Scientist: The target is an HTH GntR-type domain-containing protein from Actinomycetes, possibly just one domain of it. Where does our 71-residue minibinder sit?

Colleague: On a mostly helical surface with adjoining loops. All the structures and binding outcomes here are predictions, with no affinity measurements behind them.

Scientist: Here is the target: MTTSLLAHLTVDPASDRPPFEQVRLRIVELIADGTLLTGERLPTVRALAAHLDLAPNTVAKTYRELEAAGVIETRGRSGSFVKAGRHDAQDAGFAAASTYVGTARELGLDDDTIVSMVQRALRAT

And the starting binder: QMTEEDARESLAFYAFLYAVMRELLREAPPGDRRRRRKLRRLIALHRRHRDNARRRLRRVLRRDRRRRRRQ

Folding the sequences together gives this model.
Amino acid sequence: MTTSLLAHLTVDPASDRPPFEQVRLRIVELIADGTLLTGERLPTVRALAAHLDLAPNTVAKTYRELEAAGVIETRGRSGSFVKAGRHDAQDAGFAAASTYVGTARELGLDDDTIVSMVQRALRAT
Amino acid sequence: QMTEEDARESLAFYAFLYAVMRELLREAPPGDRRRRRKLRRLIALHRRHRDNARRRLRRVLRRDRRRRRRQ
Repeated sequence: MTTSLLAHLTVDPASDRPPFEQVRLRIVELIADGTLLTGERLPTVRALAAHLDLAPNTVAKTYRELEAAGVIETRGRSGSFVKAGRHDAQDAGFAAASTYVGTARELGLDDDTIVSMVQRALRAT
Repeated sequence: QMTEEDARESLAFYAFLYAVMRELLREAPPGDRRRRRKLRRLIALHRRHRDNARRRLRRVLRRDRRRRRRQ
């Protein structure tokens, strides 16, 4: 999904809107339309700045404003994430799936087992 | 059960998304019918989410007021 944000996000240098505002509003739109789900990790400031050919401080400003608005949260060195909450079913489903994957990896399950366990759960009563 | 803080955060989240979608529609090119239709759909959706969150907050506040009166 982090790669998906990079594919969906550009800046129009001809726009009257400052680059940081273009990025901010686009991220909110992607959250609102379900392209970015709750709990999903955002690119690092450096990665996004490099992708958009913007100064890192511009992207950092955008992330700070989104955090102040309650749309994203920073989890220390782990990075910035779409803020988890009570959203539509798809967002809630992805947040739950992310929690499952994290737990499964702590238990030592590999990716194939992680996927197969979900398939087994779908078949179980 | 839902705390007052959770209910307020949910309301603030949906209200913000609703407001941003309206801003985007206001500035969208008049001729871009696909984008305007998408934005109108998102406005309607997030209006409903905001309204639902507002109702949840009101229920939590009434519950908590009753608890405080008994204590």

What meets what?

Colleague: The binder's first helix covers a hydrophobic patch formed by target L25, V28, A32, A69 and V71, and reaches the loop around H87. Its second helix faces the target's acidic E29 and D33. This design is our first template, the one each round is built on and compared with.

Scientist: What happens in round one, with E9D and K38Y?

Colleague: The pair is computed to be strongly unfavorable. Binder E9 only grazes target K83, while K38 forms salt bridges with target E29 and D33, near the like-charged R26. Tyrosine gives up that charge, but the variant has no reliable pose, so neither substitution can be singled out.

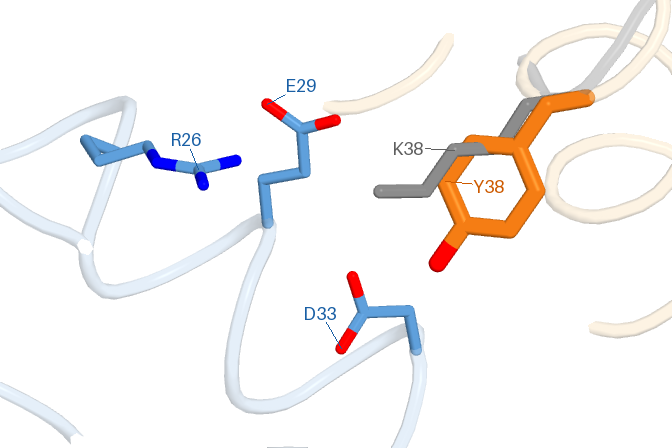
K38Y overlaid on the template's pose near target R26, E29 and D33, with the old side chain gray, the new one orange and target residues blue. The close-ups each come from a single predicted structure, whose polar contacts are dashed; a bond that most other predictions lack is treated as absent in the text.

Scientist: Round two has F16H, L17Y, L24E and E27A. How does it fare?

Colleague: It is expected to hurt badly, with no dependable placement. Binder F16, L17 and L24 cover the hydrophobic patch, and E27 pairs with target R17. Alanine removes that salt bridge, and L24E puts an acid beside target E29; either could contribute.

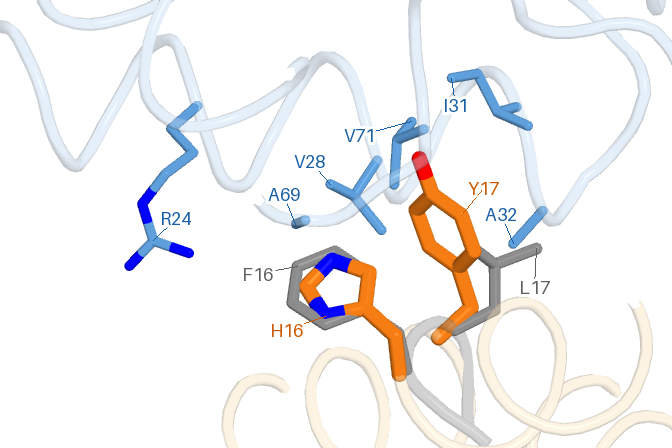
L17Y and F16H overlaid on the template's pose, near target V28, A32, A69 and V71.

Scientist: And E23M, E27K, R35K and L42G?

Colleague: Together they are computed to be very unfavorable, and the pose becomes uncertain. Methionine would relieve repulsion between binder E23 and target E21, but E27K sets a positive charge against target R17. Glycine also removes L42's contact with target D33 and tends to loosen helices.

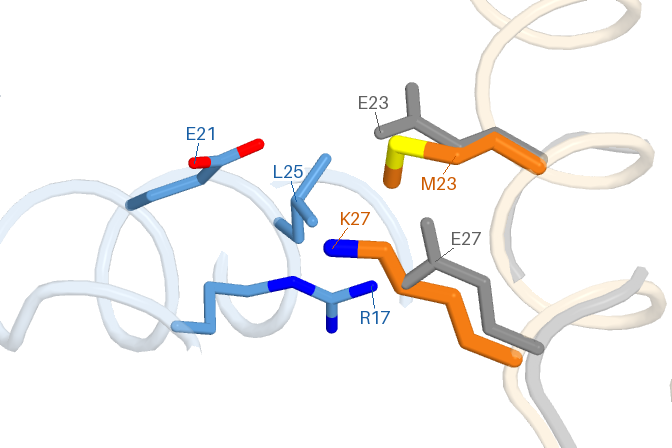
E23M and E27K overlaid on the template's pose, near target R17, E21 and L25.

Scientist: What about F13Y, F16M, E27Q and H46F?

Colleague: These are expected to hurt considerably. In the template, F13 rests against target H87, F16 in the hydrophobic patch and H46 against target A32. Glutamine cannot keep the salt bridge to target R17, though without a settled pose that is only one possible cause.

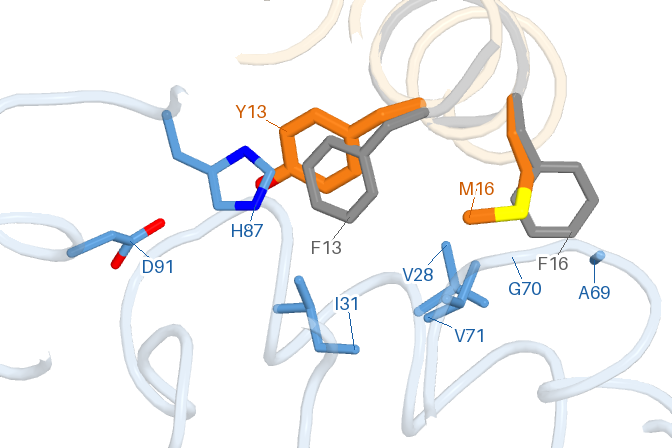
F13Y and F16M overlaid on the template's pose, near target V28, A69, V71 and H87.

Scientist: Round five brings S10F, F13N, M21K and R35H. The result?

Colleague: The set is computed to be highly unfavorable, lacking a credible pose. Binder M21 lies against target V28, E29 and A32, where lysine may bury a charge. The variant also gives up F13's ring and probably R35's salt bridge with target E29.

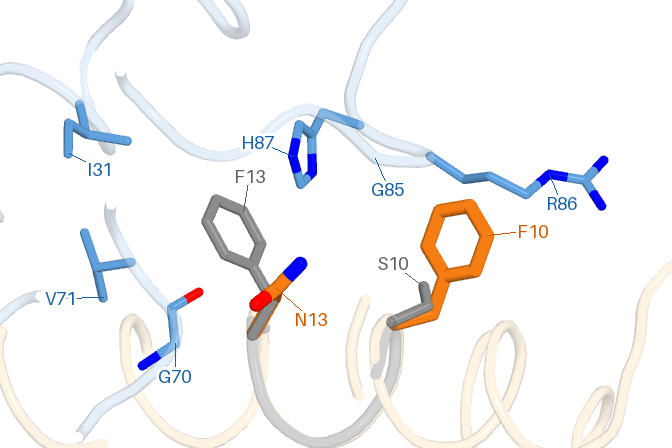
F13N and S10F overlaid on the template's pose, near target V71, R86 and H87.

Scientist: How do F13K, E23R, K38N and H49R do?

Colleague: They are expected to hurt severely, and the binder finds no clear position. Lysine replaces the ring against target H87, and asparagine drops the charge facing target E29 and D33. The arginines could in principle attract target E21 and D88, but any benefit is hidden.

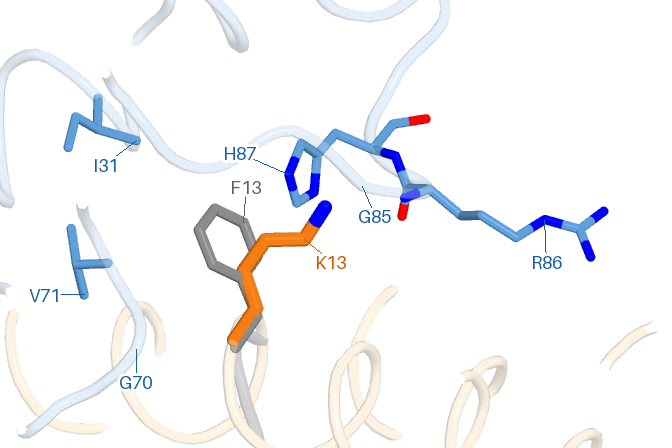
F13K overlaid on the template's pose, near target V71, R86 and H87.

Scientist: Then E9K, F13A, E23K and R35H?

Colleague: That combination is computed to be sharply unfavorable. E9K brings a positive charge near target K83, alanine strips away most of the side chain meeting H87, and histidine is a weak partner for E29. These are candidate explanations, since the placement is unresolved.

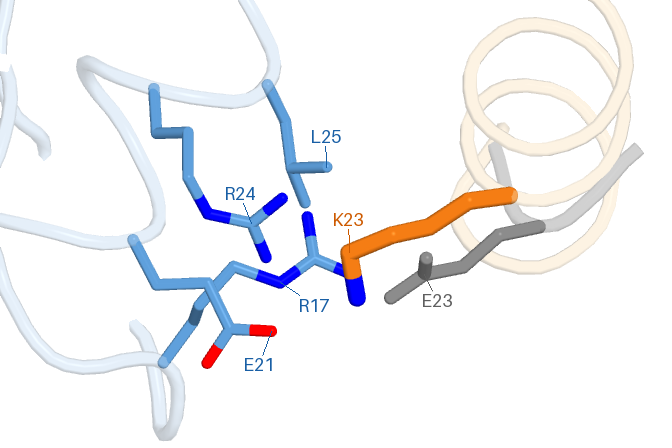
E23K overlaid on the template's pose, near target R17, E21 and L25.

Scientist: Round eight pairs E27D with K38Y. What comes of it?

Colleague: The two are expected to hurt greatly, leaving no trustworthy pose. Aspartate keeps the charge facing target R17 on a shorter side chain, while tyrosine forfeits the salt bridges to target E29 and D33. Their effects cannot be separated here.

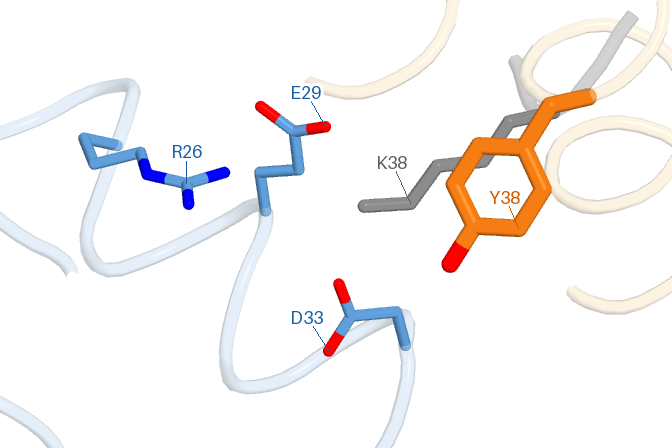
K38Y overlaid on the template's pose, near target R26, E29 and D33.

Scientist: What do M21Q and L39Y do?

Colleague: They are computed to be heavily unfavorable, with the docking left in doubt. Glutamine puts a polar group where binder M21 meets target V28 and A32, which may be costly. L39 only brushes target E29, but a bulkier ring there could also interfere.

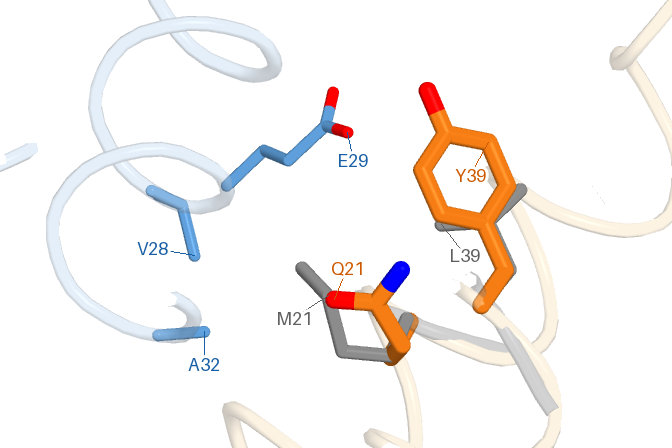
M21Q and L39Y overlaid on the template's pose, near target V28, E29 and A32.

Scientist: And E9L with L39N?

Colleague: This pair is expected to hurt a great deal, and no firm pose emerges. Both original residues make only glancing contact, with target K83 and E29 respectively, so the contacts don't explain it. Asparagine might destabilize the binder's second helix.

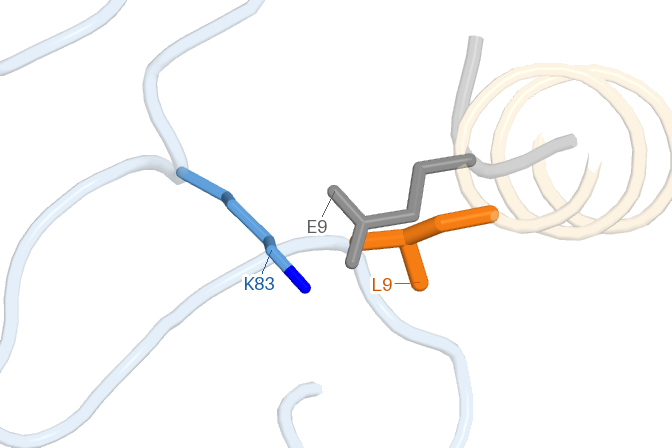
E9L overlaid on the template's pose, near target K83.

Scientist: Round eleven is F16M and L39A. Which way does it go?

Colleague: It is computed to be markedly unfavorable, with an uncertain pose. Flexible methionine may fit target V28, A69 and V71 less well than a flat ring. Alternatively, trimming L39 may disturb the binder's own core.

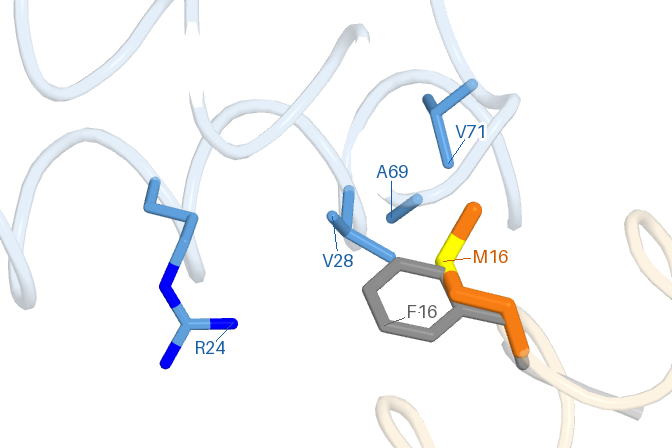
F16M overlaid on the template's pose, near target V28, A69 and V71.

Scientist: What about E9M, Y14A, E23K and L42R?

Colleague: Expect them to hurt substantially; the model cannot place this binder with confidence. Y14A removes a ring that lies against target H87. The new positive charges face the acidic target E21 and D33, but that apparent match does not rescue the set.

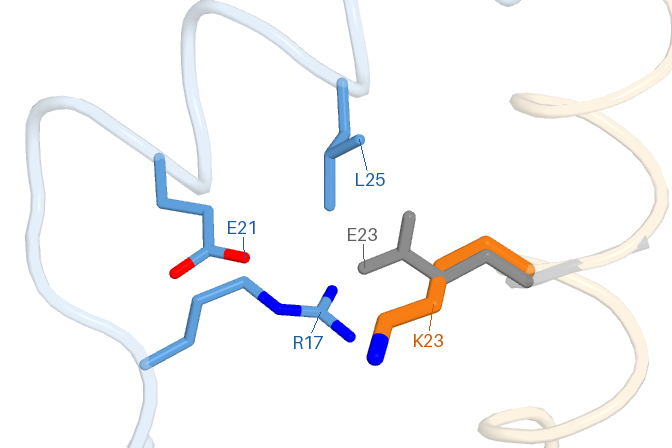
E23K overlaid on the template's pose, near target R17, E21 and L25.

Scientist: How about R35P and L42S?

Colleague: They are computed to be very unfavorable, without a stable placement. Proline removes the salt bridge to target E29 and may distort the second helix. Serine offers target D33 far less surface than leucine does.

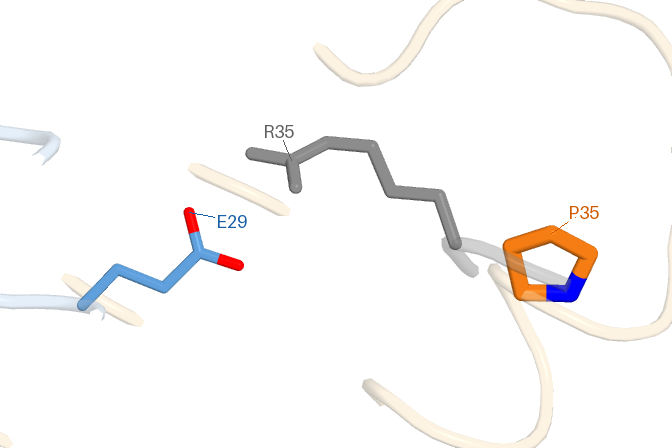
R35P overlaid on the template's pose, near target E29.

Scientist: And E9Q with F13A?

Colleague: That is expected to hurt badly, leaving the pose unresolved. Losing F13's ring against target H87 is a plausible cause, though glutamine also neutralizes the acid near target K83. The starting design is still the template.

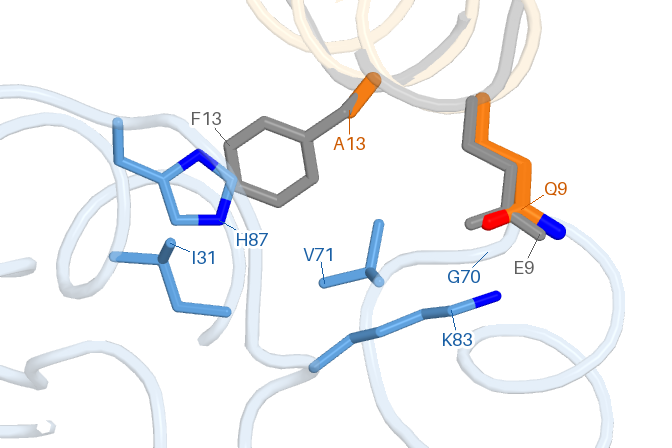
F13A and E9Q overlaid on the template's pose, near target V71, K83 and H87.

Scientist: Round fifteen combines K38Y and H49K. What is the outcome?

Colleague: The combination is computed to be strongly favorable and becomes the template. Binder Y38 lies against target E29 and D33 and hydrogen-bonds to both, replacing lysine's salt bridges without its repulsion from R26. Where H49 scarcely reaches target D88, K49 forms salt bridges with D88 and D91. Binder E9 also gains one with target K83.

Scientist: How does that square with rounds one and eight?

Colleague: K38Y has different partners there, so its value may depend on context. The longer, reliably charged K49 could supply an anchor those variants lack, but neither substitution is tested alone.

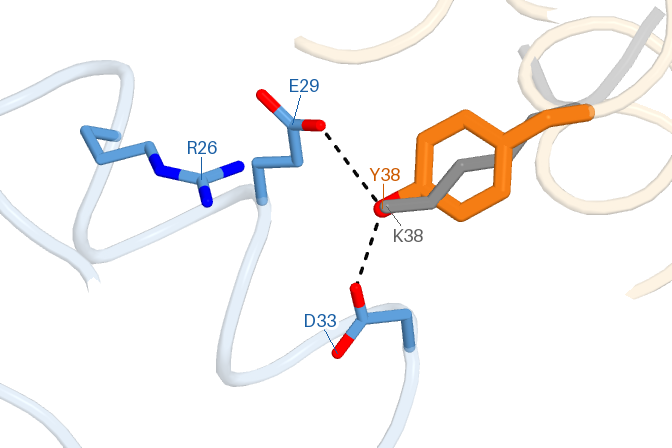
K38Y shown with target R26, E29 and D33.

Scientist: What does F16H do by itself?

Colleague: It is expected to help, a clear gain that is carried forward. Histidine keeps phenylalanine's contacts with target A69 and V71 but loses V28, while binder F13 gains contact with target K83. The smaller ring may let the helix settle differently, though the contacts don't fully explain the gain. Round two's loss therefore need not come from F16H.

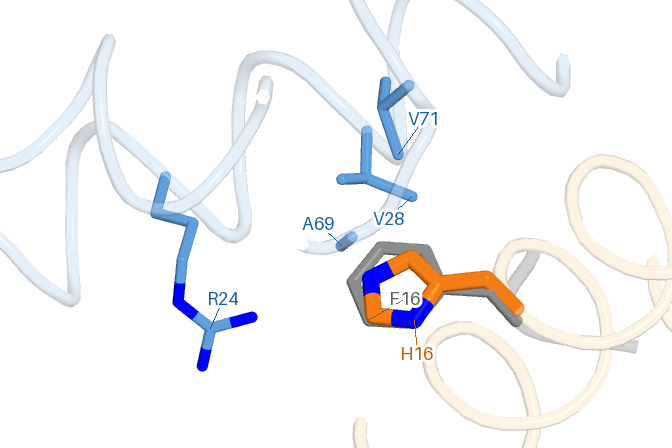
F16H shown with target R24, V28, A69 and V71.

Scientist: And S10K?

Colleague: That single substitution is computed to be strongly unfavorable, so the template keeps its serine. Binder S10 now hydrogen-bonds to the backbone of target R86, and with lysine there is no convincing pose. A long, positive side chain probably cannot fit so close to this loop. Crowding would also be consistent with S10F in round five.

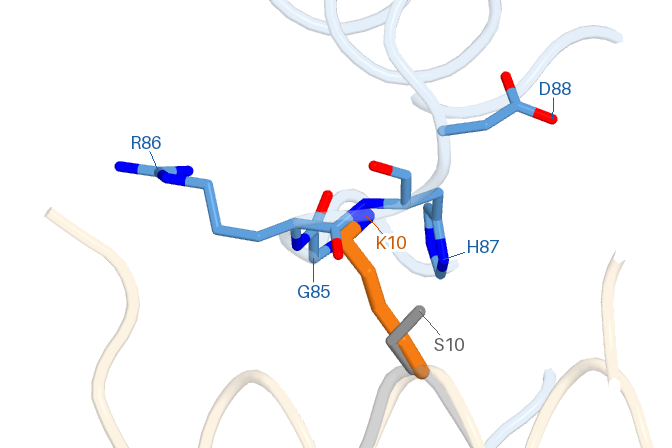
S10K overlaid on the template's pose, near target G85, R86, H87 and D88.

Scientist: Round eighteen has H16Y, A19K, E27D and I43V. How do they fare?

Colleague: They are expected to help, plainly enough that all are kept. Binder Y16 retains target A69 and V71, regains V28 and hydrogen-bonds to R24, suiting a hydrophobic patch with a polar rim. D27 preserves the salt bridge with target R17, while positions 19 and 43 have no lasting target contact before or after. Elsewhere, binder S10 gains a hydrogen bond to target H87, and L17 reaches V71. Tyrosine is a tempting explanation, but the credit belongs to the group.

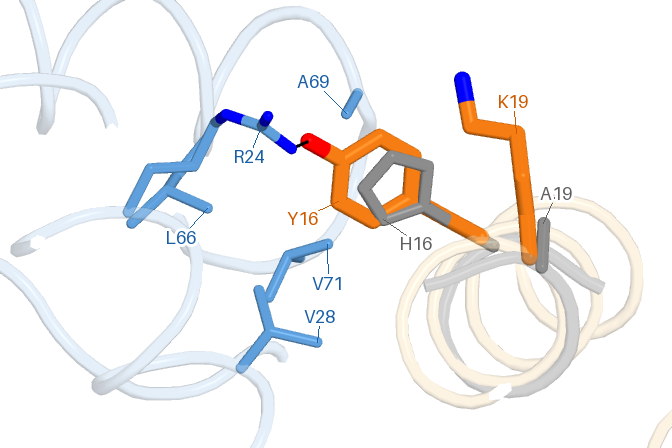
H16Y and A19K shown with target R24, V28, L66, A69 and V71.

Scientist: Which design is best overall?

Colleague: That one, computed to be far more favorable than the start, with a confidently predicted interface. It carries F16Y, A19K, E27D, K38Y, I43V and H49K: QMTEEDARESLAFYAYLYKVMRELLRDAPPGDRRRRRYLRRLVALHRRKRDNARRRLRRVLRRDRRRRRRQ

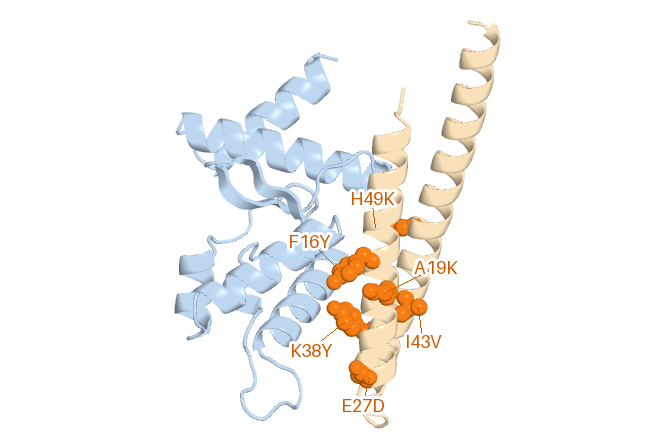
The final complex, with the target pale blue, the binder pale orange and side chains that differ from the start as orange spheres.

Scientist: So what does this target want from a binder?

Colleague: The predictions favor hydrophobic side chains at binder positions 17, 20, 21 and 24, covering target L25, V28, A32 and V71. Position 16 suits a ring with a polar group, histidine or tyrosine. Near the target's H87 loop, the best design keeps aromatic F13 and Y14 and a small hydrogen-bonding serine at 10.

Around that core, they favor matched polar partners: acids at binder 9 and 27 for target K83 and R17, and arginine at 35 for E29. Tyrosine at 38, meeting target E29 and D33, is favored together with lysine at 49, which pairs with D91 in the final model while binder R56 takes D88.

The clearest thing to avoid is lysine at 10, and probably other bulky residues there. Removing the rings at 13 or 14, making 21 or 24 polar, losing the acid at 27, or putting proline or glycine in the second helix also looks risky, though those warnings come only from rounds with several substitutions.